An aspartate sits among the hydrophobic side chains of one helix in the target, a DUF6362 domain-containing protein from Acetobacter, placing a negative charge on an otherwise greasy patch.

Target sequence: MGTIGTPAEIMANKPMSGDEMAQNVEQRLFEAGITLACLPSHGLRPSSRVSSWRDTLMDLEDLLTLVAEEDLRPPVPSAAKISRMDEAMGWVQAISAADQRRVVLLWMMIHPITHRHRLSWEKIGKRIGRSDKTAKSLFRRGLASITKKKYA

Starting 91-residue minibinder: DPLEELLDLRREAVAGIKAADAAGDDEGVYLFTRGFALLIFAFALPLLEPDPSSPRGRRRRRRRLRSISRISRSYRRAYRPAAANAARRAS

Structure prediction before any mutation:
């Protein structure tokens, strides 16, 4: 049975296509979202007693709330996972279009246990004042921007 | 510049996590990871800015910069000293 590589071995030696490069970036963003959600982040939120901060810090407060849920604590991520997440966050920073960057970050909000996206495309669209279809399009363009820079 | 300092502290925290992990210093890994968590959420603030040029956007940006400064100060006061202790134990 195959002294020459299995399908997995063949794929490991083959140059990646453009679609495979984008899929790799998307997988790394998803992995980074899980790592982000697993960070030991309790006590990081600004005080909620200061109501005047809510409108000004809504996106941050939502991000911290989505990640800092305290009912069940996942294991602290390994140094390797944190390093890979840090690299992926740098890719997101490098997206020049602000709306694409926002949508990518919002889509990266992932529940640390179920690994489901915390925000639907409809909810992301509502947050940015656009449709769910536009939110998906912005994500794909942000992903393409990262892919082009990473594999250039 | 609060954002420049935040980026420097983030790089420091990542380097600290890697060094503590290589030394088998589990307490150091945890402490640096807490510090990194503070810094990475503060790093995400500018990425979420909807329109920094509008009056609402400028107000949000100013508040976010104050939050970044507060977080950087918390990291320096709580996590950087712990990192120095962990490095001494690991050496």
């Amino acid at each position: 049975m195959g002294t020459i590589g299995t399908p997995a071995e063949i794929m490991a030696n083959k140059p990646m296509s453009g679609d495979e490069m984008a899929q790799n970036v998307e997988q790394r963003l998803f992995e980074a979202g899980i790592t982000l959600a697993c960070l030991p982040s309790h006590g990081l939120r600004p005080s909620s007693r200061v109501s005047s901060w809510r409108d000004t810090l809504m996106d941050l407060e939502d991000l911290l709330t989505l990640v800092a849920e305290e009912d069940l604590r996942p294991p602290v991520p390994s140094a390797a996972k944190i390093s890979r997440m840090d690299e992926a966050m740098g890719w997101v920073q490098a997206i020049s279009a602000a709306d694409q960057r926002r949508v990518v970050l919002l889509w990266m909000m992932i529940h640390p246990i179920t690994h489901r996206h915390r925000l639907s495309w409809e909810k992301i669209g509502k947050r940015i004042g656009r449709s769910d279809k536009t939110a998906k399009s912005l994500f794909r363009r942000g992903l393409a921007s990262i892919t082009k820079k990473k594999y250039a | 510049d609060p954002l420049e300092e935040l980026l420097d502290l983030r790089r420091e925290a990542v380097a600290g996590i890697k060094a503590a992990d290589a030394a088998g210093d589990d307490e150091g890994v945890y402490l640096f990871t807490r510090g990194f968590a503070l810094l990475i959420f503060a790093f995400a603030l500018p990425l979420l800015e909807p329109d920094p040029s509008s009056p609402r956007g400028r107000r949000r940006r100013r508040r976010r910069l104050r939050s970044i400064s507060r977080i950087s100060r918390s990291y320096r006061r709580a996590y950087r000293p712990a990192a120095a202790n962990a490095a001494r134990r690991a050496s």

That aspartate, the target's Asp86, begins in a salt bridge with Arg10 on the binder's first helix. The binder's second helix supplies most of the packing, and its third reaches the target's Trp53 and Asp59. All structures and outcomes here are computed from models of the interface, not measured.

The first variant, Phe36Tyr/Ala44Val, improves the modelled interface. On the second helix, Tyr36 keeps phenylalanine's packing against the target's Leu39, Ile82, Met85 and Asp86, while its hydroxyl adds a hydrogen bond to Asp86. Val44 rests against the target's Leu105, which alanine only grazed. Either swap could explain the gain, and both enter the current lead.

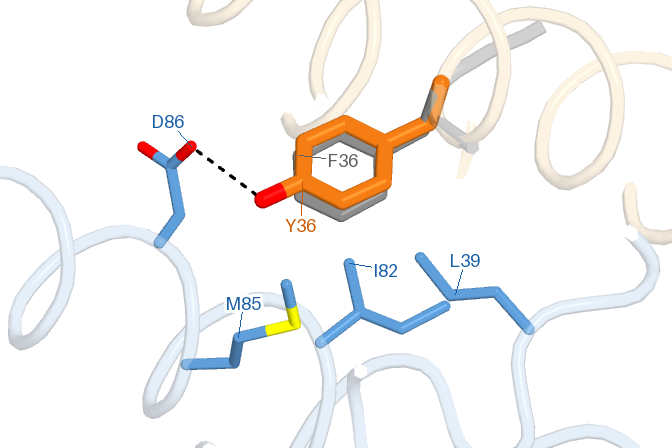
Phe36Tyr, with the old side chain gray, the new one orange, and target Leu39, Ile82, Met85 and Asp86 blue. These views use one predicted model apiece and draw its polar contacts as dashes; only those that persist from model to model count as bonds in the text.

Phe41Leu/Phe43Arg/Ser67Thr/Ser74Arg is predicted to boost binding. Arg43, on the second helix, still lies against the target's Met89 but adds a salt bridge to Asp86 and hydrogen bonds to Gln93 and the Asp86 backbone. Arginine's long stem and charged tip plausibly suit this mixed surface. Leu41 keeps the target's Leu60 and Leu64 and trades Pro46 for Leu44. On the third helix, Thr67 loses serine's hydrogen bond to the target's Trp53, and Arg74 makes only glancing contact. All four swaps carry forward.

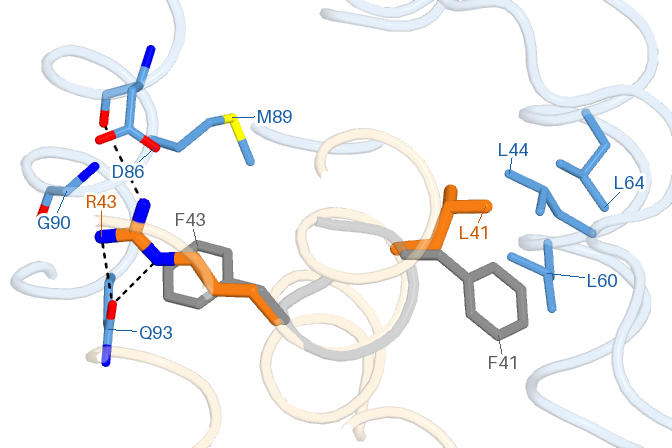
Phe41Leu and Phe43Arg among target Leu44, Leu60, Leu64, Asp86, Met89 and Gln93.

With Pro46Val/Ile71Lys, the modelled interface deteriorates sharply. Binder position 46 has no stable partner before or after, while position 71 goes from brushing the target's Trp53 to brushing Leu44. Elsewhere, the binder's Leu38 leaves that same Leu44, and its Lys18 loses a hydrogen bond to the target's Ser83. These changes do not clearly explain so large a drop, and the current lead stands.

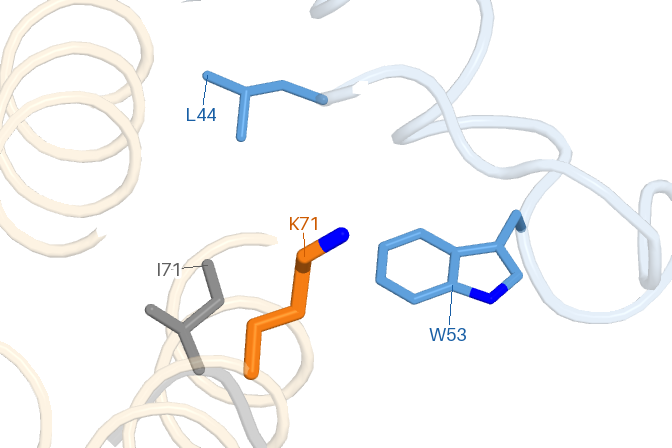
Ile71Lys near target Leu44 and Trp53.

Leu7Tyr/Arg10Glu/Leu38Gln/Pro52Leu is expected to be a much weaker binder. Glu10 puts a negative charge beside the target's Asp86, where arginine made a salt bridge. Gln38 still meets the target's Leu44, but Tyr7 has no lasting contact and loop residue 52 leaves the target's Ala98. The binder shifts, and its Arg43 loses hold of Asp86 and Met89. Charge repulsion is a likely contributor, and none of the swaps is kept.

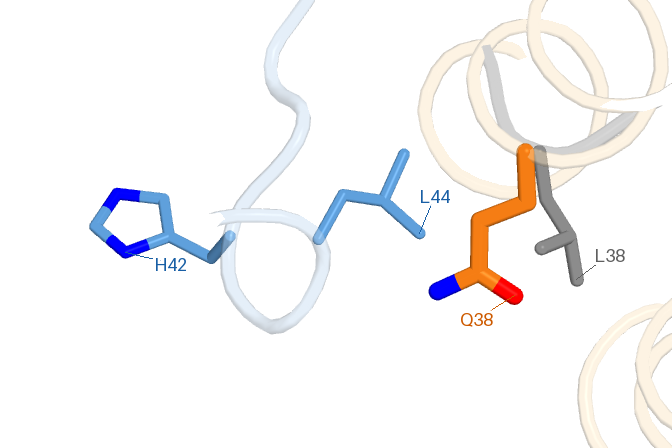
Leu38Gln beside target His42 and Leu44.

Lys18Arg/Tyr36Leu/Leu41Ile/Arg43His is predicted to diminish binding greatly. The binder cannot be placed reliably, so only the old contacts offer clues. Its Tyr36 and Arg43 both bond to the target's Asp86 in the current lead. Leucine has no hydroxyl, and histidine is shorter than arginine and usually neutral, so both links are probably compromised. The variant is dropped.

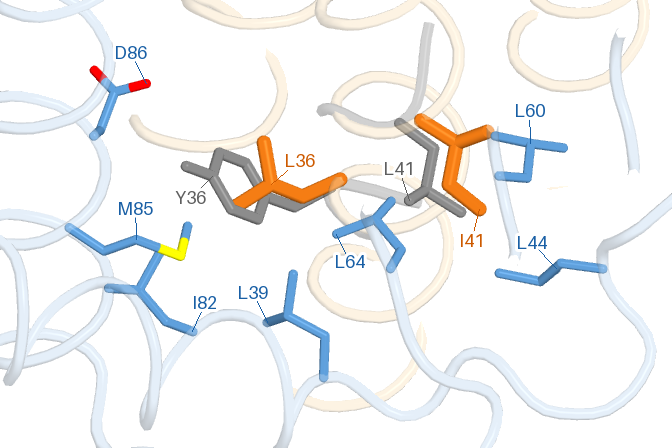
Leu41Ile and Tyr36Leu with target Leu39, Leu44, Leu60, Leu64, Ile82, Met85 and Asp86.

For Lys18Pro/Arg43Lys/Leu47Phe/Leu48Lys, the modelled interface deteriorates severely, and no dependable arrangement emerges. Proline may disrupt the first helix, and Lys43 has less hydrogen-bonding capacity than arginine. Lys48 brings charge where leucine lay against the target's Leu105, close to the positive Arg102. Any of these could matter, and the current lead is unchanged.

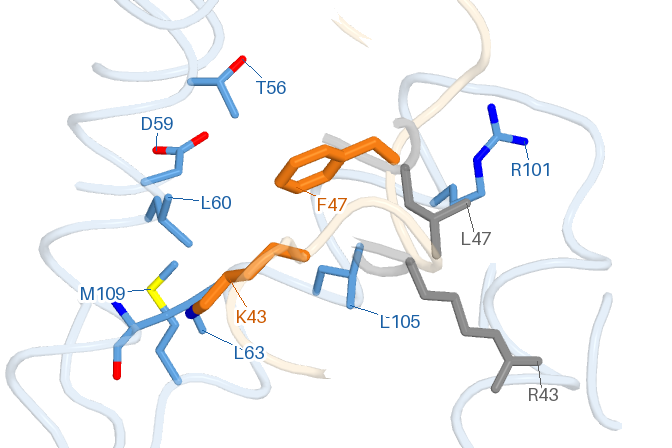
Arg43Lys and Leu47Phe overlaid on the earlier pose, near target Asp59, Leu60, Leu63, Arg101 and Leu105.

Leu6Asn/Ser54Thr is expected to be a stronger binder. Neither position, one in the first helix and one in a loop, holds onto the target before or after, so the effect is presumably indirect. The binder's Tyr30 gains a hydrogen bond to the target's His42, Lys18 moves from the target's Ser83 to Ala79, and Arg43 settles against Gln93. The binder's Arg10 and Val14 stop packing against Asp86, although Arg10 keeps its salt bridge. Both swaps join the current lead.

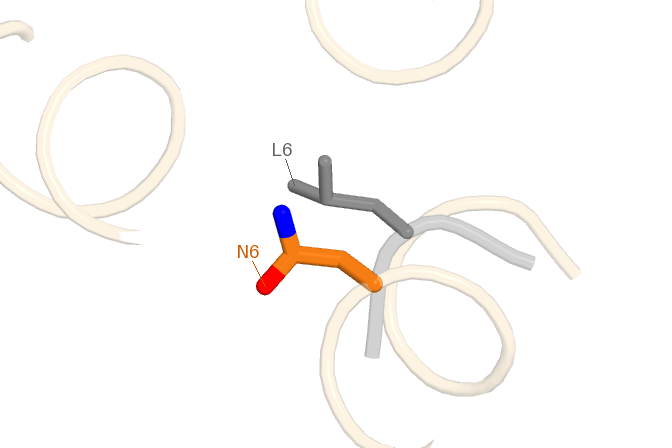
Leu6Asn, with no target residue close enough to draw.

Arg10Met/Arg34Leu/Leu48Trp/Arg63Lys is predicted to diminish binding steeply and is discarded. Its position on the target is uncertain. Met10 cannot form a salt bridge with the target's Asp86, and Leu34 cannot reproduce arginine's hydrogen bonds to the backbone of the target's Pro40 and His42. Trp48 may also be too bulky where leucine met the target's Leu105 and Leu106, while Lys63 at least retains the charge that paired with Asp55.

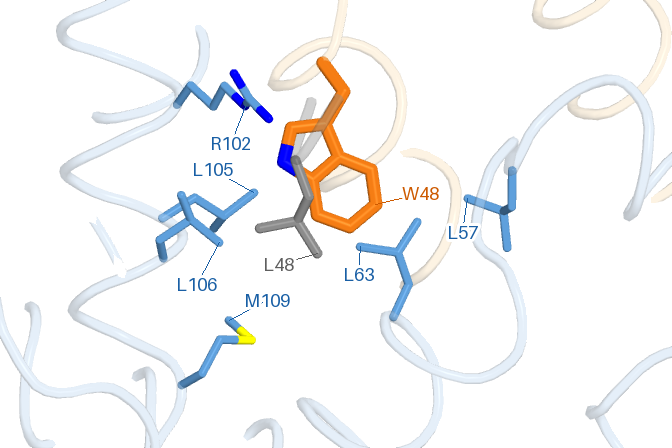
Leu48Trp overlaid on the earlier pose, among target Leu57, Leu63, Arg102, Leu105 and Leu106.

Val44Ile/Arg60Glu leaves the modelled interface about as good as before. The larger Ile44 exchanges the target's Met89 for Leu36 and Leu63, staying in hydrophobic company. On the third helix, previously unengaged position 60 now carries a like charge near the target's Asp59, but the binder's Arg63 gains a salt bridge to that aspartate. Gains and costs may cancel, and neither swap is adopted.

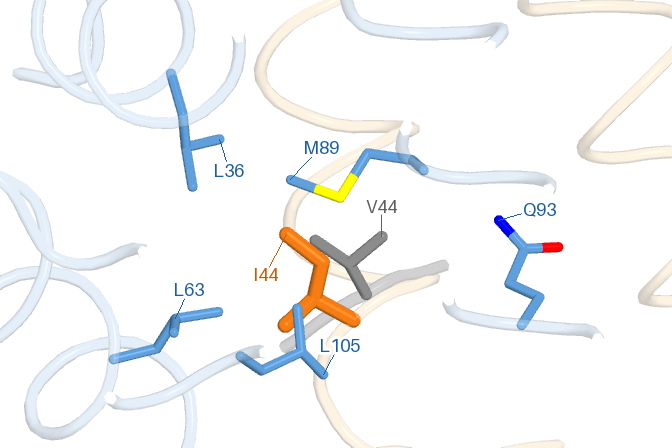
Val44Ile among target Leu36, Leu63, Met89, Gln93 and Leu105.

Thr33Val/Ile71Thr makes little difference to predicted binding. Val33, shaped like threonine but without its hydroxyl, keeps the target's Pro40 and Val76 and adds Ile82. Thr71 gives up isoleucine's packing against the target's Trp53, and the binder's Tyr30 loses its bond to His42. This may be an even trade, and the current lead stays.

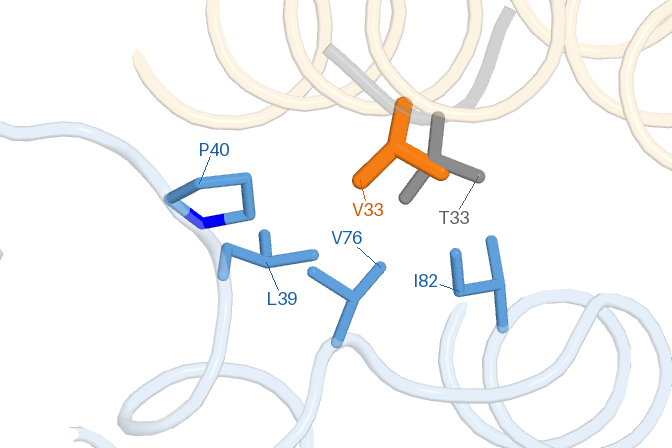
Thr33Val with target Leu39, Pro40, Val76 and Ile82.

Ile40Val/Leu48Gly is expected to be a far weaker binder, with no trustworthy docked position. Both swaps trim hydrophobic side chains on the second helix: Ile40 contacts the target's Met85 and Met89, and Leu48 its Leu105 and Leu106. Lost packing is a reasonable explanation, and glycine may also loosen the helix end whose backbone bonds to the target's Arg102. The pair is set aside.

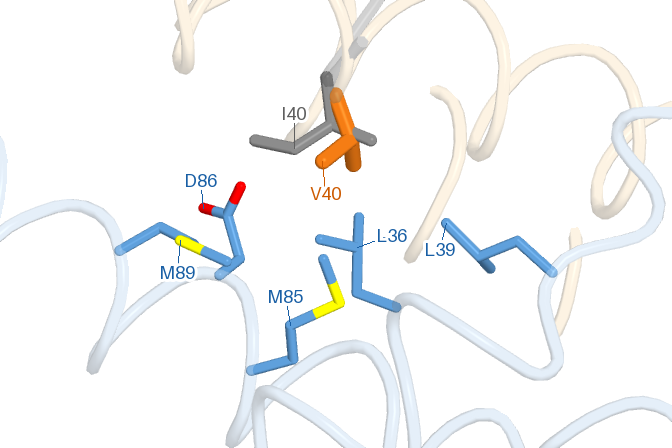
Ile40Val overlaid on the earlier pose, with target Leu36, Leu39, Met85, Asp86 and Met89.

With Arg34Trp/Arg64Leu, the modelled interface deteriorates badly and the binder's placement becomes unclear. The binder's Arg64 only skims the target's Thr56, whereas Arg34 donates hydrogen bonds to the target's loop backbone at Pro40 and His42. A rigid tryptophan is unlikely to match that reach, making it the likelier cause, though it is not tested alone. Neither swap is retained.

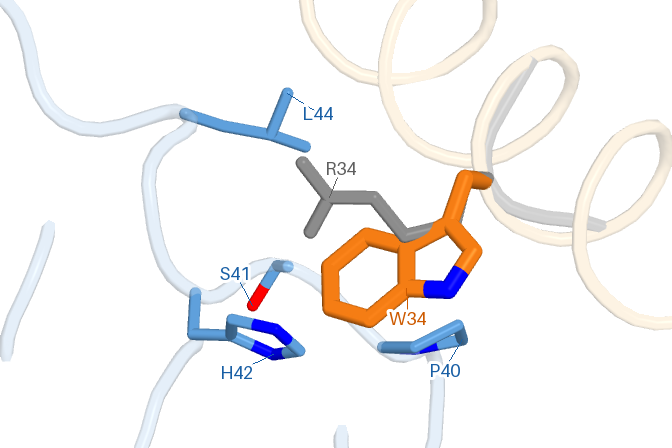
Arg34Trp overlaid on the earlier pose, beside target Pro40, Ser41, His42 and Leu44.

Leu7Ile/Ile17Leu/Leu47Phe/Arg56Glu is predicted to diminish binding substantially. Ile7 and Glu56 have no stable partners, and Leu17 keeps the target's Ala79 while adding Ile82. Phe47 leans on the target's Leu105 where leucine met Arg101, and the binder's Lys18 and Tyr30 lose their links to Ala79 and His42. The ring may fit poorly, but these modest changes leave the size of the drop unexplained. The current lead remains.

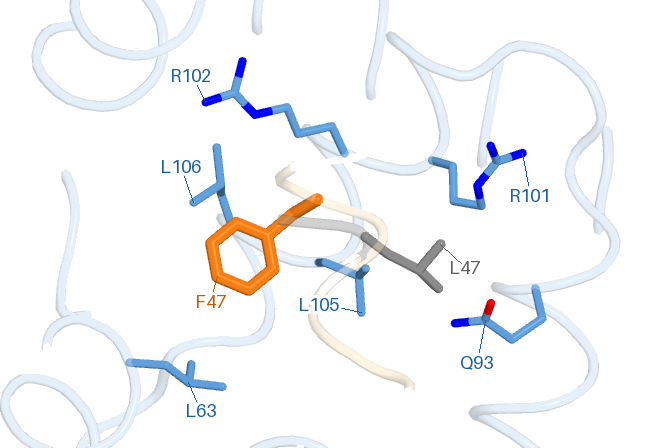
Leu47Phe near target Leu63, Gln93, Arg101, Arg102, Leu105 and Leu106.

Arg10Lys/Val14Tyr/Ile17Thr/Arg43Leu is expected to be a much weaker binder and is not kept. No reliable complex is predicted. Leu43 cannot supply arginine's hydrogen bond to the target's Gln93. On the first helix, Lys10 shortens the reach to the target's Asp86, Tyr14 adds bulk near Ile82 and Ser83, and Thr17 offers Ala79 less hydrophobic surface. Their effects cannot be separated.

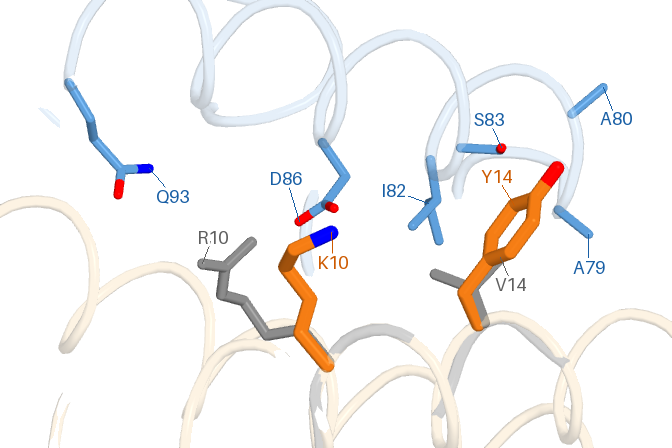
Val14Tyr and Arg10Lys overlaid on the earlier pose, with target Ala79, Ile82, Ser83, Asp86 and Gln93.

With Arg10Pro/Pro46Ile, the modelled interface deteriorates greatly. Pro10 scarcely reaches the target's Asp86, forfeits the salt bridge and may distort the first helix. Ile46 loses proline's contact with the target's Thr56, and the binder's Lys18 slips off Ala79. These swaps are also left behind.

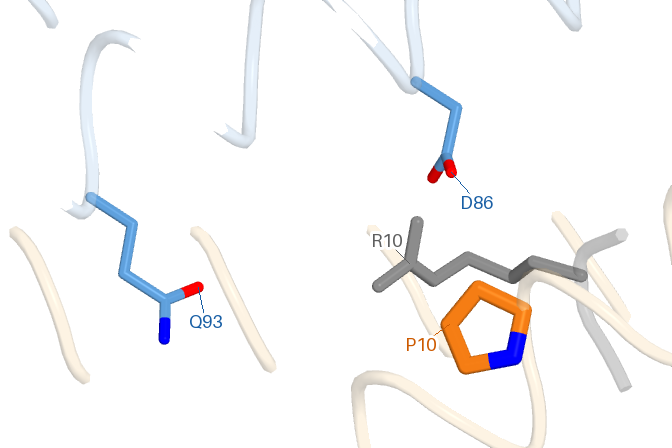
Arg10Pro near target Asp86 and Gln93.

The best design overall therefore carries Leu6Asn/Phe36Tyr/Phe41Leu/Phe43Arg/Ala44Val/Ser54Thr/Ser67Thr/Ser74Arg. Its interface is confidently modelled, and it is expected to be a far stronger binder than the starting design.

Final sequence: DPLEENLDLRREAVAGIKAADAAGDDEGVYLFTRGYALLILARVLPLLEPDPSTPRGRRRRRRRLRTISRISRRYRRAYRPAAANAARRAS

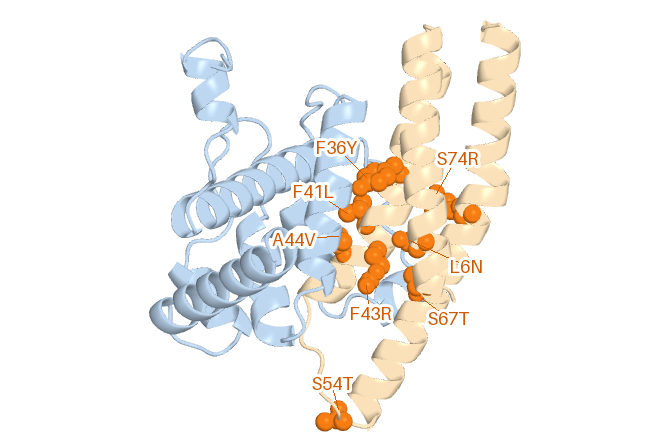
The final complex, with the target pale blue, the binder pale orange, and side chains that differ from the start as orange spheres.

The predictions favor a binder whose second helix combines hydrophobic packing with well-placed polar groups, although every preference is inferred from swaps made together. Around the target's Asp86 and Gln93, they favor a positive Arg10, a Tyr36 that both packs and hydrogen-bonds, and a long donor in Arg43. The target's loop at Pro40 and His42 is served by the binder's Arg34 and Tyr30. Aliphatic side chains suit binder positions 40 and 44, against the target's methionines, and 47 and 48, against its helix from Arg101 to Leu106. Binder positions 33 and 44 appear to tolerate similar branched residues. The predictions argue against a negative charge facing Asp86, prolines within the first helix, hydrophobic replacements for Arg34 or Arg43, a ring at position 47, and a tiny, bulky or charged substitute for Leu48.